# Nanobody design against a glycerol dehydratase reactivation factor

The target is a glycerol dehydratase reactivation factor from Propionibacteriaceae, possibly a single domain of it.

Target sequence: MRIPPAESPTIELFAATGLDERQLSAVLLGVEEEGVPCVVSHREELNPLVLAKSAATSSRLGVGIGMSLDYAVVTLDKLPEARPYIVVQSTSAEAARLLGSNAARIVKRIPLRGFTERNQ

Starting nanobody: QVQLQESGGGLVQAGGSLRLSCAASGSISRIYFMDWDRQAPGKQRELVATISSGGKALYADSVKGRFTISRDNAKNTVYLQMNSLKPEDTAVYYCNAFVEDRGGDNGQYWGQGTQVTVSS

Folding the sequences together gives this model.
Amino acid sequence: MRIPPAESPTIELFAATGLDERQLSAVLLGVEEEGVPCVVSHREELNPLVLAKSAATSSRLGVGIGMSLDYAVVTLDKLPEARPYIVVQSTSAEAARLLGSNAARIVKRIPLRGFTERNQ
Amino acid sequence: QVQLQESGGGLVQAGGSLRLSCAASGSISRIYFMDWDRQAPGKQRELVATISSGGKALYADSVKGRFTISRDNAKNTVYLQMNSLKPEDTAVYYCNAFVEDRGGDNGQYWGQGTQVTVSS
Repeated sequence: MRIPPAESPTIELFAATGLDERQLSAVLLGVEEEGVPCVVSHREELNPLVLAKSAATSSRLGVGIGMSLDYAVVTLDKLPEARPYIVVQSTSAEAARLLGSNAARIVKRIPLRGFTERNQ
Repeated sequence: QVQLQESGGGLVQAGGSLRLSCAASGSISRIYFMDWDRQAPGKQRELVATISSGGKALYADSVKGRFTISRDNAKNTVYLQMNSLKPEDTAVYYCNAFVEDRGGDNGQYWGQGTQVTVSS
């Protein structure tokens, strides 16, 4: 017997407890704008690298976002924990939103937006 | 190529205080965040506190209100002020950092650890 998935596969976002909700909302807006579903879970883990890798491993799309401190990290299931794909200090809503957009663009296999001009 | 050096451990009576320091040196372009972890004999290593280069700090529930993490970015140094110490805080305390080196590579580095012993 095969149980169908509830919805389409999702990007997983693992957020540390106590994360700034404005930064979280900005990342989610960026993902939503690209049309890829994303599910948020809160964890006791505080290390953004561990969060991102765990999220990527849990994602059927193989893309995870970890958020802790003032960092957002995008990684892939196949990448080592200590060497994530994108690391952004989410000090502005615009940087956070751009990271979310690019997580979705990885899934869609389309070019990433210009992080260098907005990332730092 | 990056080195972390902890100091400040020692023996202290319950209710007392200690201040740990960890200095990062070597081929560093920037430090994203630094953590303090601890490991008691026969137990798993656990994250105690983390701080970003921007000064955002998070703590494990077991130390909230008693421990304070702080940083001096000019010295690439992080501190852990430990107040109201309990015998269960006895452990080797490890510093670690997520760093971009001067070659542009990201990596996580660990110190050798410093022993904290809290007697009743």

The target's site combines a largely hydrophobic patch (Leu46, Pro48, Leu49, Leu69, Tyr71, Val87) with polar Asn47, Asp70 and Gln89 and a loop carrying Ala82, Arg83 and Pro84.

All structures and binding outcomes here are computed, not measured. Each candidate makes replacements in the reference, the best nanobody so far. Numbering is sequential along each chain.

## 1. F98Y, N106Y

In CDR3, Phe98 rests on target Leu49, Pro84 and Val87, while Asn106 grazes target Ala82, Arg83 and Val87. Computed binding goes down sharply. No reliable complex emerges, so the cause is unclear, though a hydroxyl at 98 may suit these nonpolar neighbours poorly.

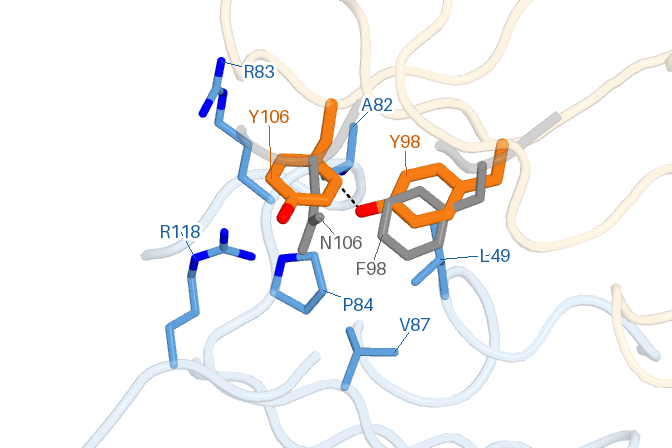
F98Y and N106Y near target Leu49, Pro84 and Val87, with old side chains gray, new ones orange and target residues blue. Throughout, dashed lines are the polar contacts of just the one model drawn; a bond that most other predictions lack is treated as absent in the text.

## 2. Y32A, F33L, A57W

In CDR1, Tyr32 contacts target Tyr71 and Val87, and Phe33 covers target Asn47, Pro48, Leu49 and Leu69. CDR2's Ala57 brushes target Leu69. The candidate scores far below the reference and cannot be placed reliably. Removing both rings probably costs hydrophobic contact.

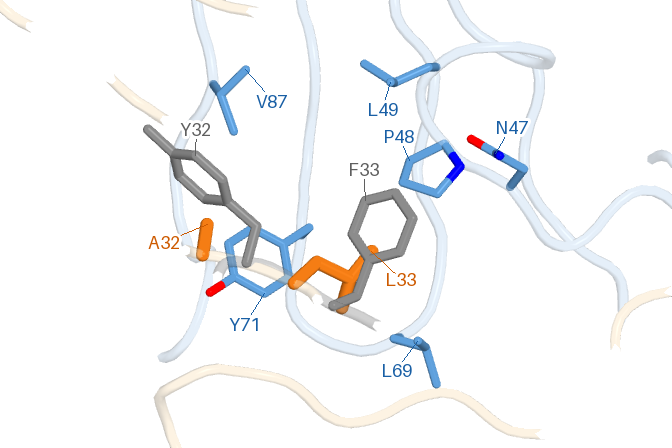
Y32A and F33L beside target Pro48, Leu49, Leu69 and Tyr71.

## 3. Y32N, T50R

Binder Tyr32 lies against target Tyr71 and Val87, and CDR2's Thr50 against target Leu69. Predicted affinity decreases greatly, leaving the binding mode uncertain. Polar asparagine and long, charged arginine plausibly match these hydrophobic partners badly.

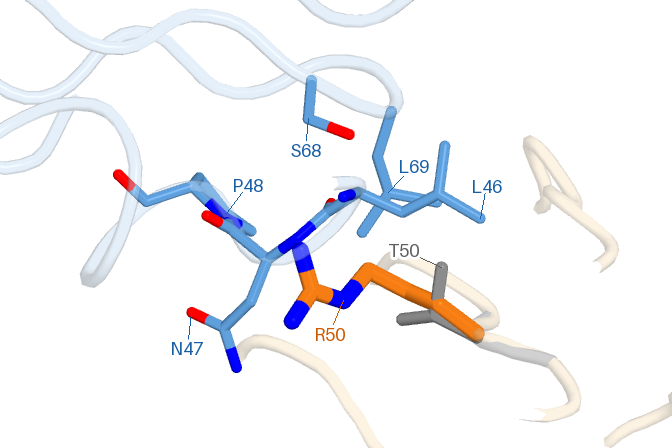
T50R laid onto the earlier pose, near target Leu46, Pro48 and Leu69.

## 4. R30I, D105G, G107P

Binder Arg30 (CDR1) and Asp105 (CDR3) have no consistent partners, and Gly107 skims target Ala82. Computed binding goes down. The new proline sits against target Ala82, so the contacts do not explain the loss.

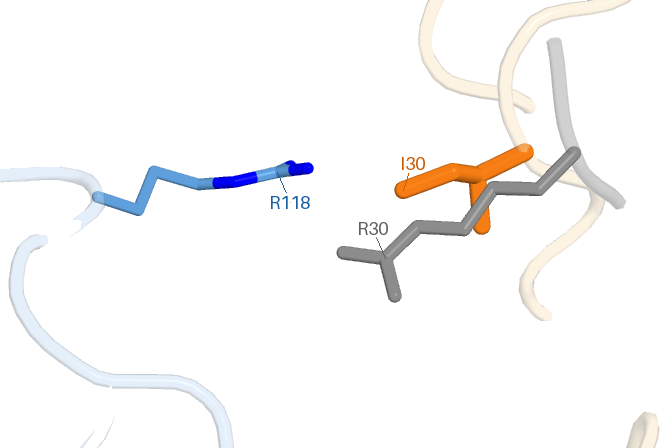
R30I near target Arg118, with the old binder laid onto the new pose.

## 5. Y32F, S53N, N106D

The backbone of binder Tyr32 hydrogen-bonds to target Tyr71, as does CDR2's Ser53; binder Asn106 grazes the target's Ala82 loop. The candidate scores above the reference and replaces it.

Binder Phe32 keeps its bond and packing with target Tyr71 but leaves Val87, and binder Asp106 stays peripheral. Binder Asn53 bonds to both target Tyr71 and Gln89. The amide's longer reach may help, although no replacement is tested alone.

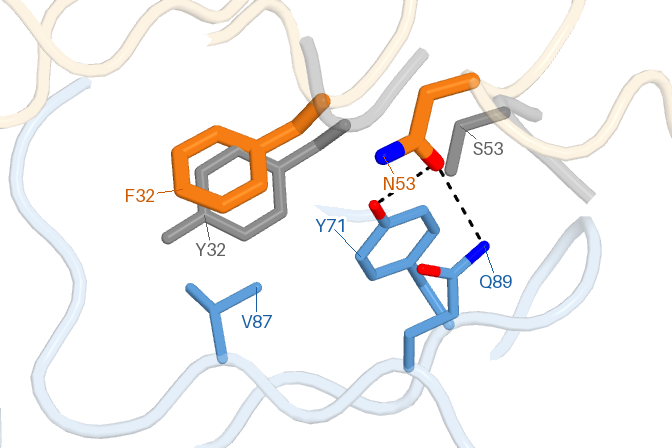
Y32F and S53N with target Tyr71, Val87 and Gln89.

## 6. F32Y, F33A, F98Y

Binder Phe32 meets target Tyr71, while binder Phe33 and Phe98 share target Leu49 and cover much of the surrounding patch. Predicted affinity decreases steeply, with no dependable model of the complex. Alanine probably leaves a gap, and the hydroxyl at 98 may add a penalty.

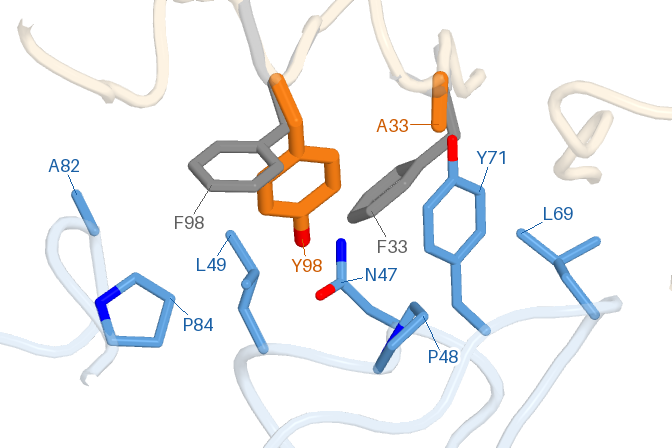
F33A and F98Y laid onto the earlier pose, near target Leu49, Leu69 and Pro84.

## 7. F32L, E100R

Binder Phe32 packs against and hydrogen-bonds to target Tyr71; CDR3's Glu100 just reaches target Asn119. Computed binding goes up, and both replacements are carried forward.

Binder Leu32 still contacts target Tyr71, without the backbone bond, and binder Arg100 brushes target Val87. Position 32 evidently needs no ring, but these contacts leave the gain unexplained.

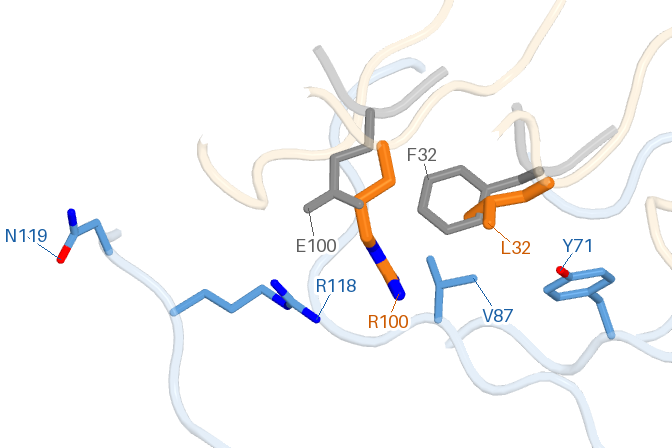
F32L and E100R with target Tyr71, Val87 and Asn119.

## 8. S52G, G54E, Y59F

In CDR2, Ser52 nestles against target Leu69 and Tyr71 and hydrogen-bonds to target Asp70. Binder Gly54 grazes target Asp70 and Gln89, and binder Tyr59 target Leu46. This candidate scores far below the reference, and its placement is uncertain. Glycine lacks serine's hydroxyl, and the new glutamate may repel target Asp70.

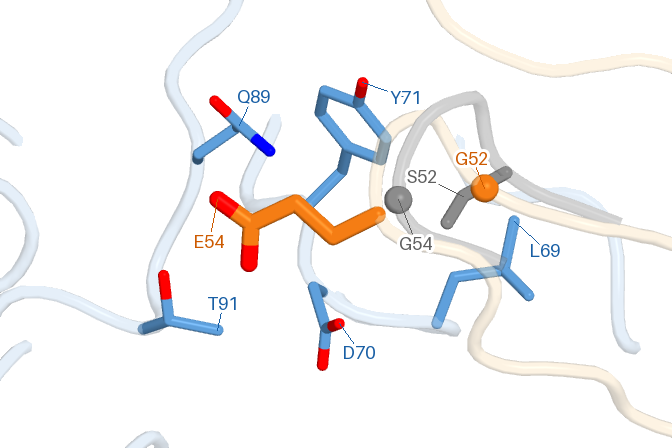
S52G and G54E beside target Leu69, Asp70, Tyr71 and Gln89.

## 9. L58F, F98W, Q108F

CDR2's Leu58 lies on target Leu46 and Leu69, and binder Phe98 on target Leu49; CDR3's Gln108 has no regular partner. Predicted affinity decreases greatly.

All three new residues add contacts, including a hydrogen bond from Trp98 to the target's Ala82 backbone, but binder Leu32 loses target Tyr71. The extra bulk may shift the nanobody out of its fit.

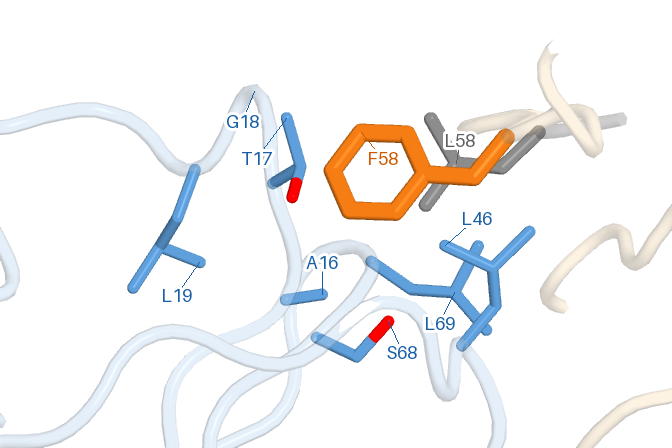
L58F among target Ala16, Leu46, Ser68 and Leu69.

## 10. Y59I, Q108R

Binder Tyr59 skims target Leu46, and binder Gln108 makes no lasting contact. Computed binding goes down a long way. Ile59 has no stable partner, Arg108 grazes target Asn47, and binder Phe33 loses target Leu49, suggesting a disturbed hydrophobic centre.

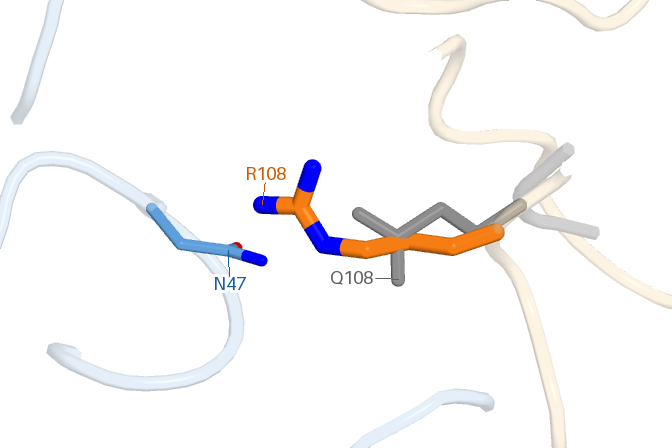
Q108R near target Asn47, with the old binder laid onto the new pose.

## 11. S52Y, N53Q, Q108M

Binder Ser52 bonds to target Asp70 and binder Asn53 to target Tyr71 and Gln89, while binder Gln108 lacks a steady partner. The result scores far below the reference, without a trustworthy complex. Tyrosine may be too large for serine's space, and glutamine may overshoot asparagine's partners.

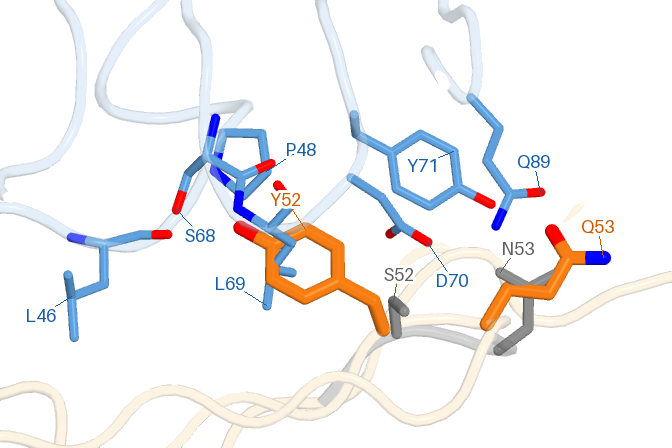
S52Y and N53Q laid onto the earlier pose, near target Asp70, Tyr71 and Gln89.

## 12. L32M, L58F

Binder Leu32 contacts target Tyr71, and binder Leu58 target Leu46 and Leu69. Predicted affinity decreases. Met32 adds target Leu49 and a backbone bond to Tyr71, while Phe58 adds target Ala16, Gly18 and Ser68. The wider contacts offer no clear reason for the decline.

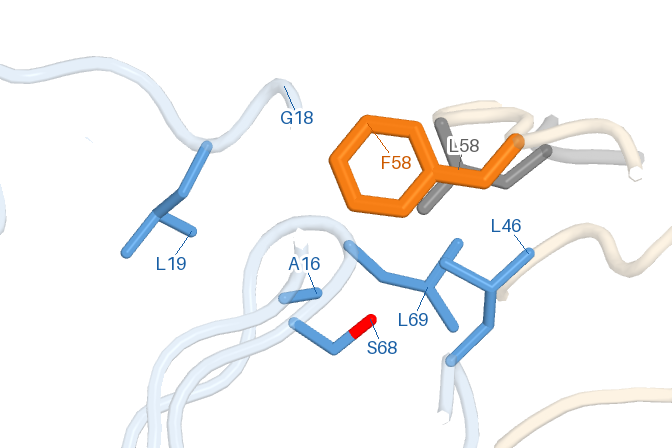
L58F with target Ala16, Gly18, Leu46, Ser68 and Leu69.

## 13. D35Y, F98Y, D106Y

CDR1's Asp35 brushes target Asn47; in CDR3, Phe98 rests on target Leu49 and Asp106 grazes target Ala82 and Arg83. Computed binding goes down sharply.

Tyr35 finds no steady partner, Tyr98 hydrogen-bonds to target Asn47, and Tyr106 covers target Leu49, Ala82, Pro84 and Val87. Binder Arg30 also gains a bond to target Gln89. These gains do not explain the loss, though three tyrosines may crowd the interface.

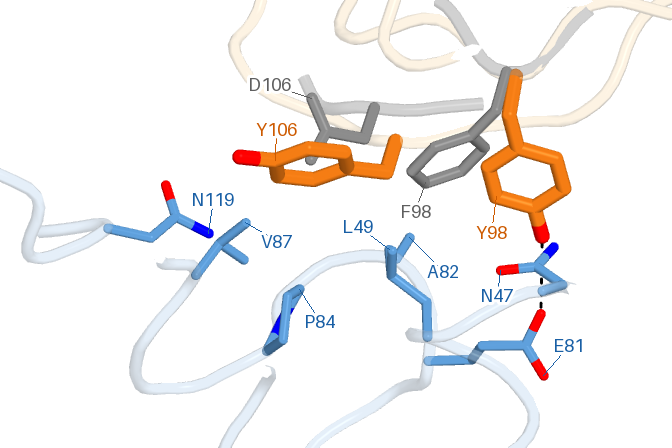
F98Y and D106Y near target Asn47, Leu49 and Ala82, with the old binder laid onto the new pose.

## 14. F33I, T50F, Q108W

Binder Phe33 spans target Pro48, Leu49, Leu69 and Tyr71. Binder Thr50 also meets target Leu69, while binder Gln108 has no consistent contact. Scoring far below the reference, the candidate has no well-defined placement. Isoleucine may not replace the flat ring, and phenylalanine may overfill position 50.

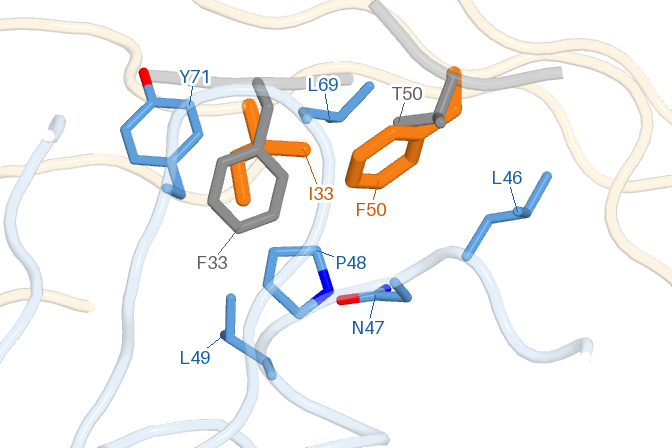
F33I and T50F beside target Pro48, Leu49, Leu69 and Tyr71.

## 15. S52K, G107M

Binder Ser52 sits against target Leu69, Asp70 and Tyr71, and binder Gly107 skims target Ala82. Predicted affinity decreases steeply, and the complex is unresolved. Lysine could in principle pair with target Asp70, but the space probably favors a short hydrogen-bond donor.

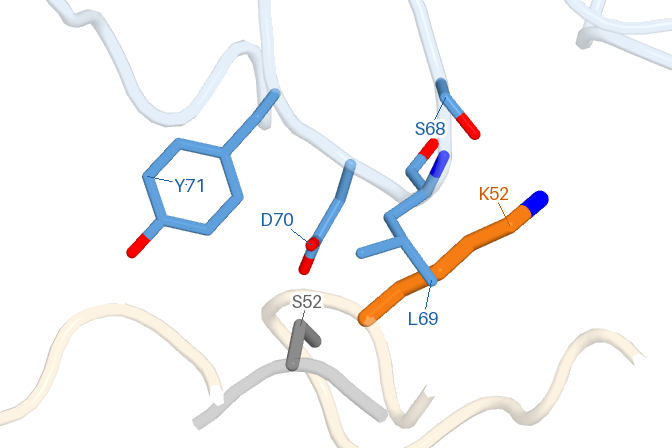
S52K laid onto the earlier pose, near target Leu69, Asp70 and Tyr71.

## 16. N53S, R100Q, D106N

Binder Asn53 bonds to target Tyr71 and Gln89, while binder Arg100 and Asp106 lightly touch target Val87 and the Ala82 loop, respectively. Computed binding goes down greatly.

Ser53 keeps only the bond to target Tyr71, the other two replacements stay peripheral, and binder Phe98 gains target Ala82. Losing the Gln89 bond is a plausible cause, consistent with candidate 5, though the altered charges may also matter.

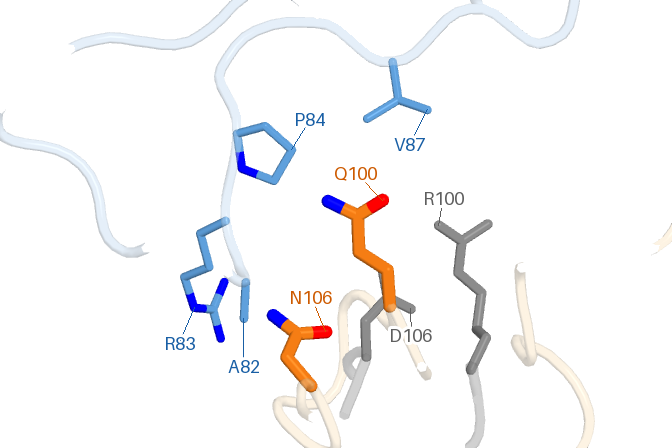
R100Q and D106N near target Ala82, Arg83 and Val87, with the old binder laid onto the new pose.

## 17. L32F, D35R, L58I

Binder Leu32 meets target Tyr71, binder Asp35 grazes target Asn47, and binder Leu58 covers target Leu46 and Leu69. The candidate scores far below the reference and yields no reliable arrangement. Since an earlier reference tolerates Phe32, arginine's bulk or isoleucine's branching seems the likelier cause.

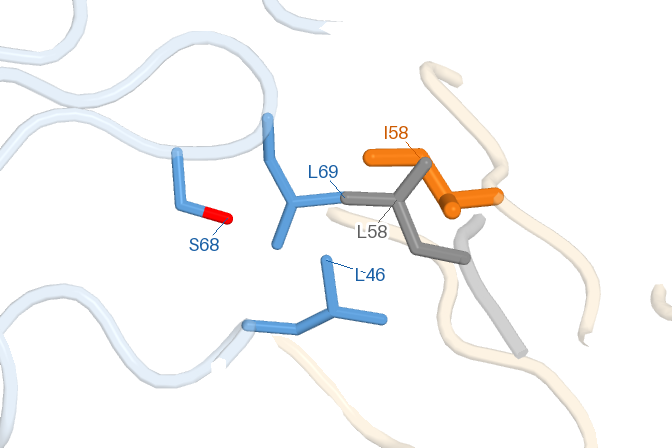
L58I beside target Leu46, Ser68 and Leu69.

## 18. D35N, G107L, Q108L

Binder Asp35 brushes target Asn47, binder Gly107 skims target Ala82, and binder Gln108 has no regular partner. Predicted affinity increases, making this candidate the reference.

Asn35 still only brushes target Asn47. Leu107 lies against target Ala82 and Arg83, while Leu108 contacts target Leu49 and Ala82 and forms a backbone-to-backbone hydrogen bond with the latter. The leucines plausibly extend the hydrophobic interface, although the three contributions cannot be separated.

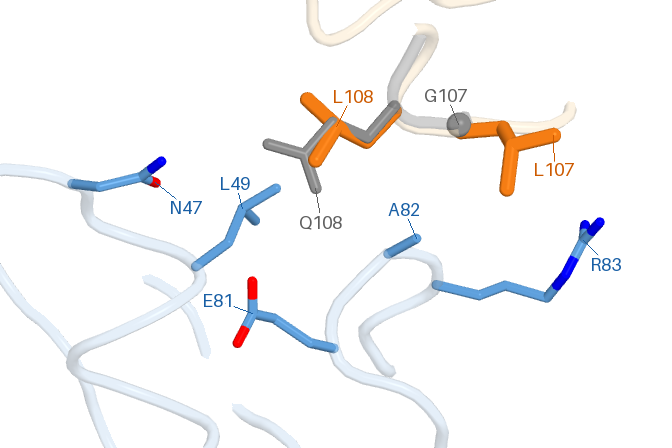
G107L and Q108L with target Leu49, Ala82 and Arg83.

## The resulting design

Candidate 18 is the best overall and scores far above the start, with a confidently predicted interface. It carries Y32L, D35N, S53N, E100R, N106D, G107L and Q108L.

Final sequence: QVQLQESGGGLVQAGGSLRLSCAASGSISRILFMNWDRQAPGKQRELVATISNGGKALYADSVKGRFTISRDNAKNTVYLQMNSLKPEDTAVYYCNAFVRDRGGDDLLYWGQGTQVTVSS

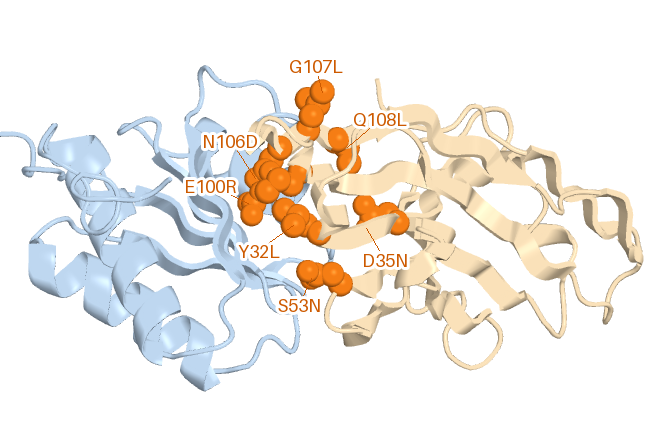
The final complex, with the target pale blue, the binder pale orange and side chains that differ from the start as orange spheres.

## What the target wants

The predictions favor a hydrophobic centre: binder Phe33 and Phe98 around target Leu49, binder Leu47, Thr50 and Leu58 over target Leu46 and Leu69, and binder Leu32 against target Tyr71. Beside it they favor short polar side chains, with Ser52 bonding to target Asp70 and Asn53 bridging target Tyr71 and Gln89. Leucines at binder 107 and 108 suit the target's Ala82 loop.

Because replacements come in groups, lessons about single positions remain inferences. The predictions disfavor designs that remove the ring at binder 33, replace Ser52 or Leu58, enlarge 35 or 50, or put tyrosine or tryptophan at 98. Larger aromatics often add contacts while predicted affinity decreases, so preserving the central fit appears to matter more than adding bulk.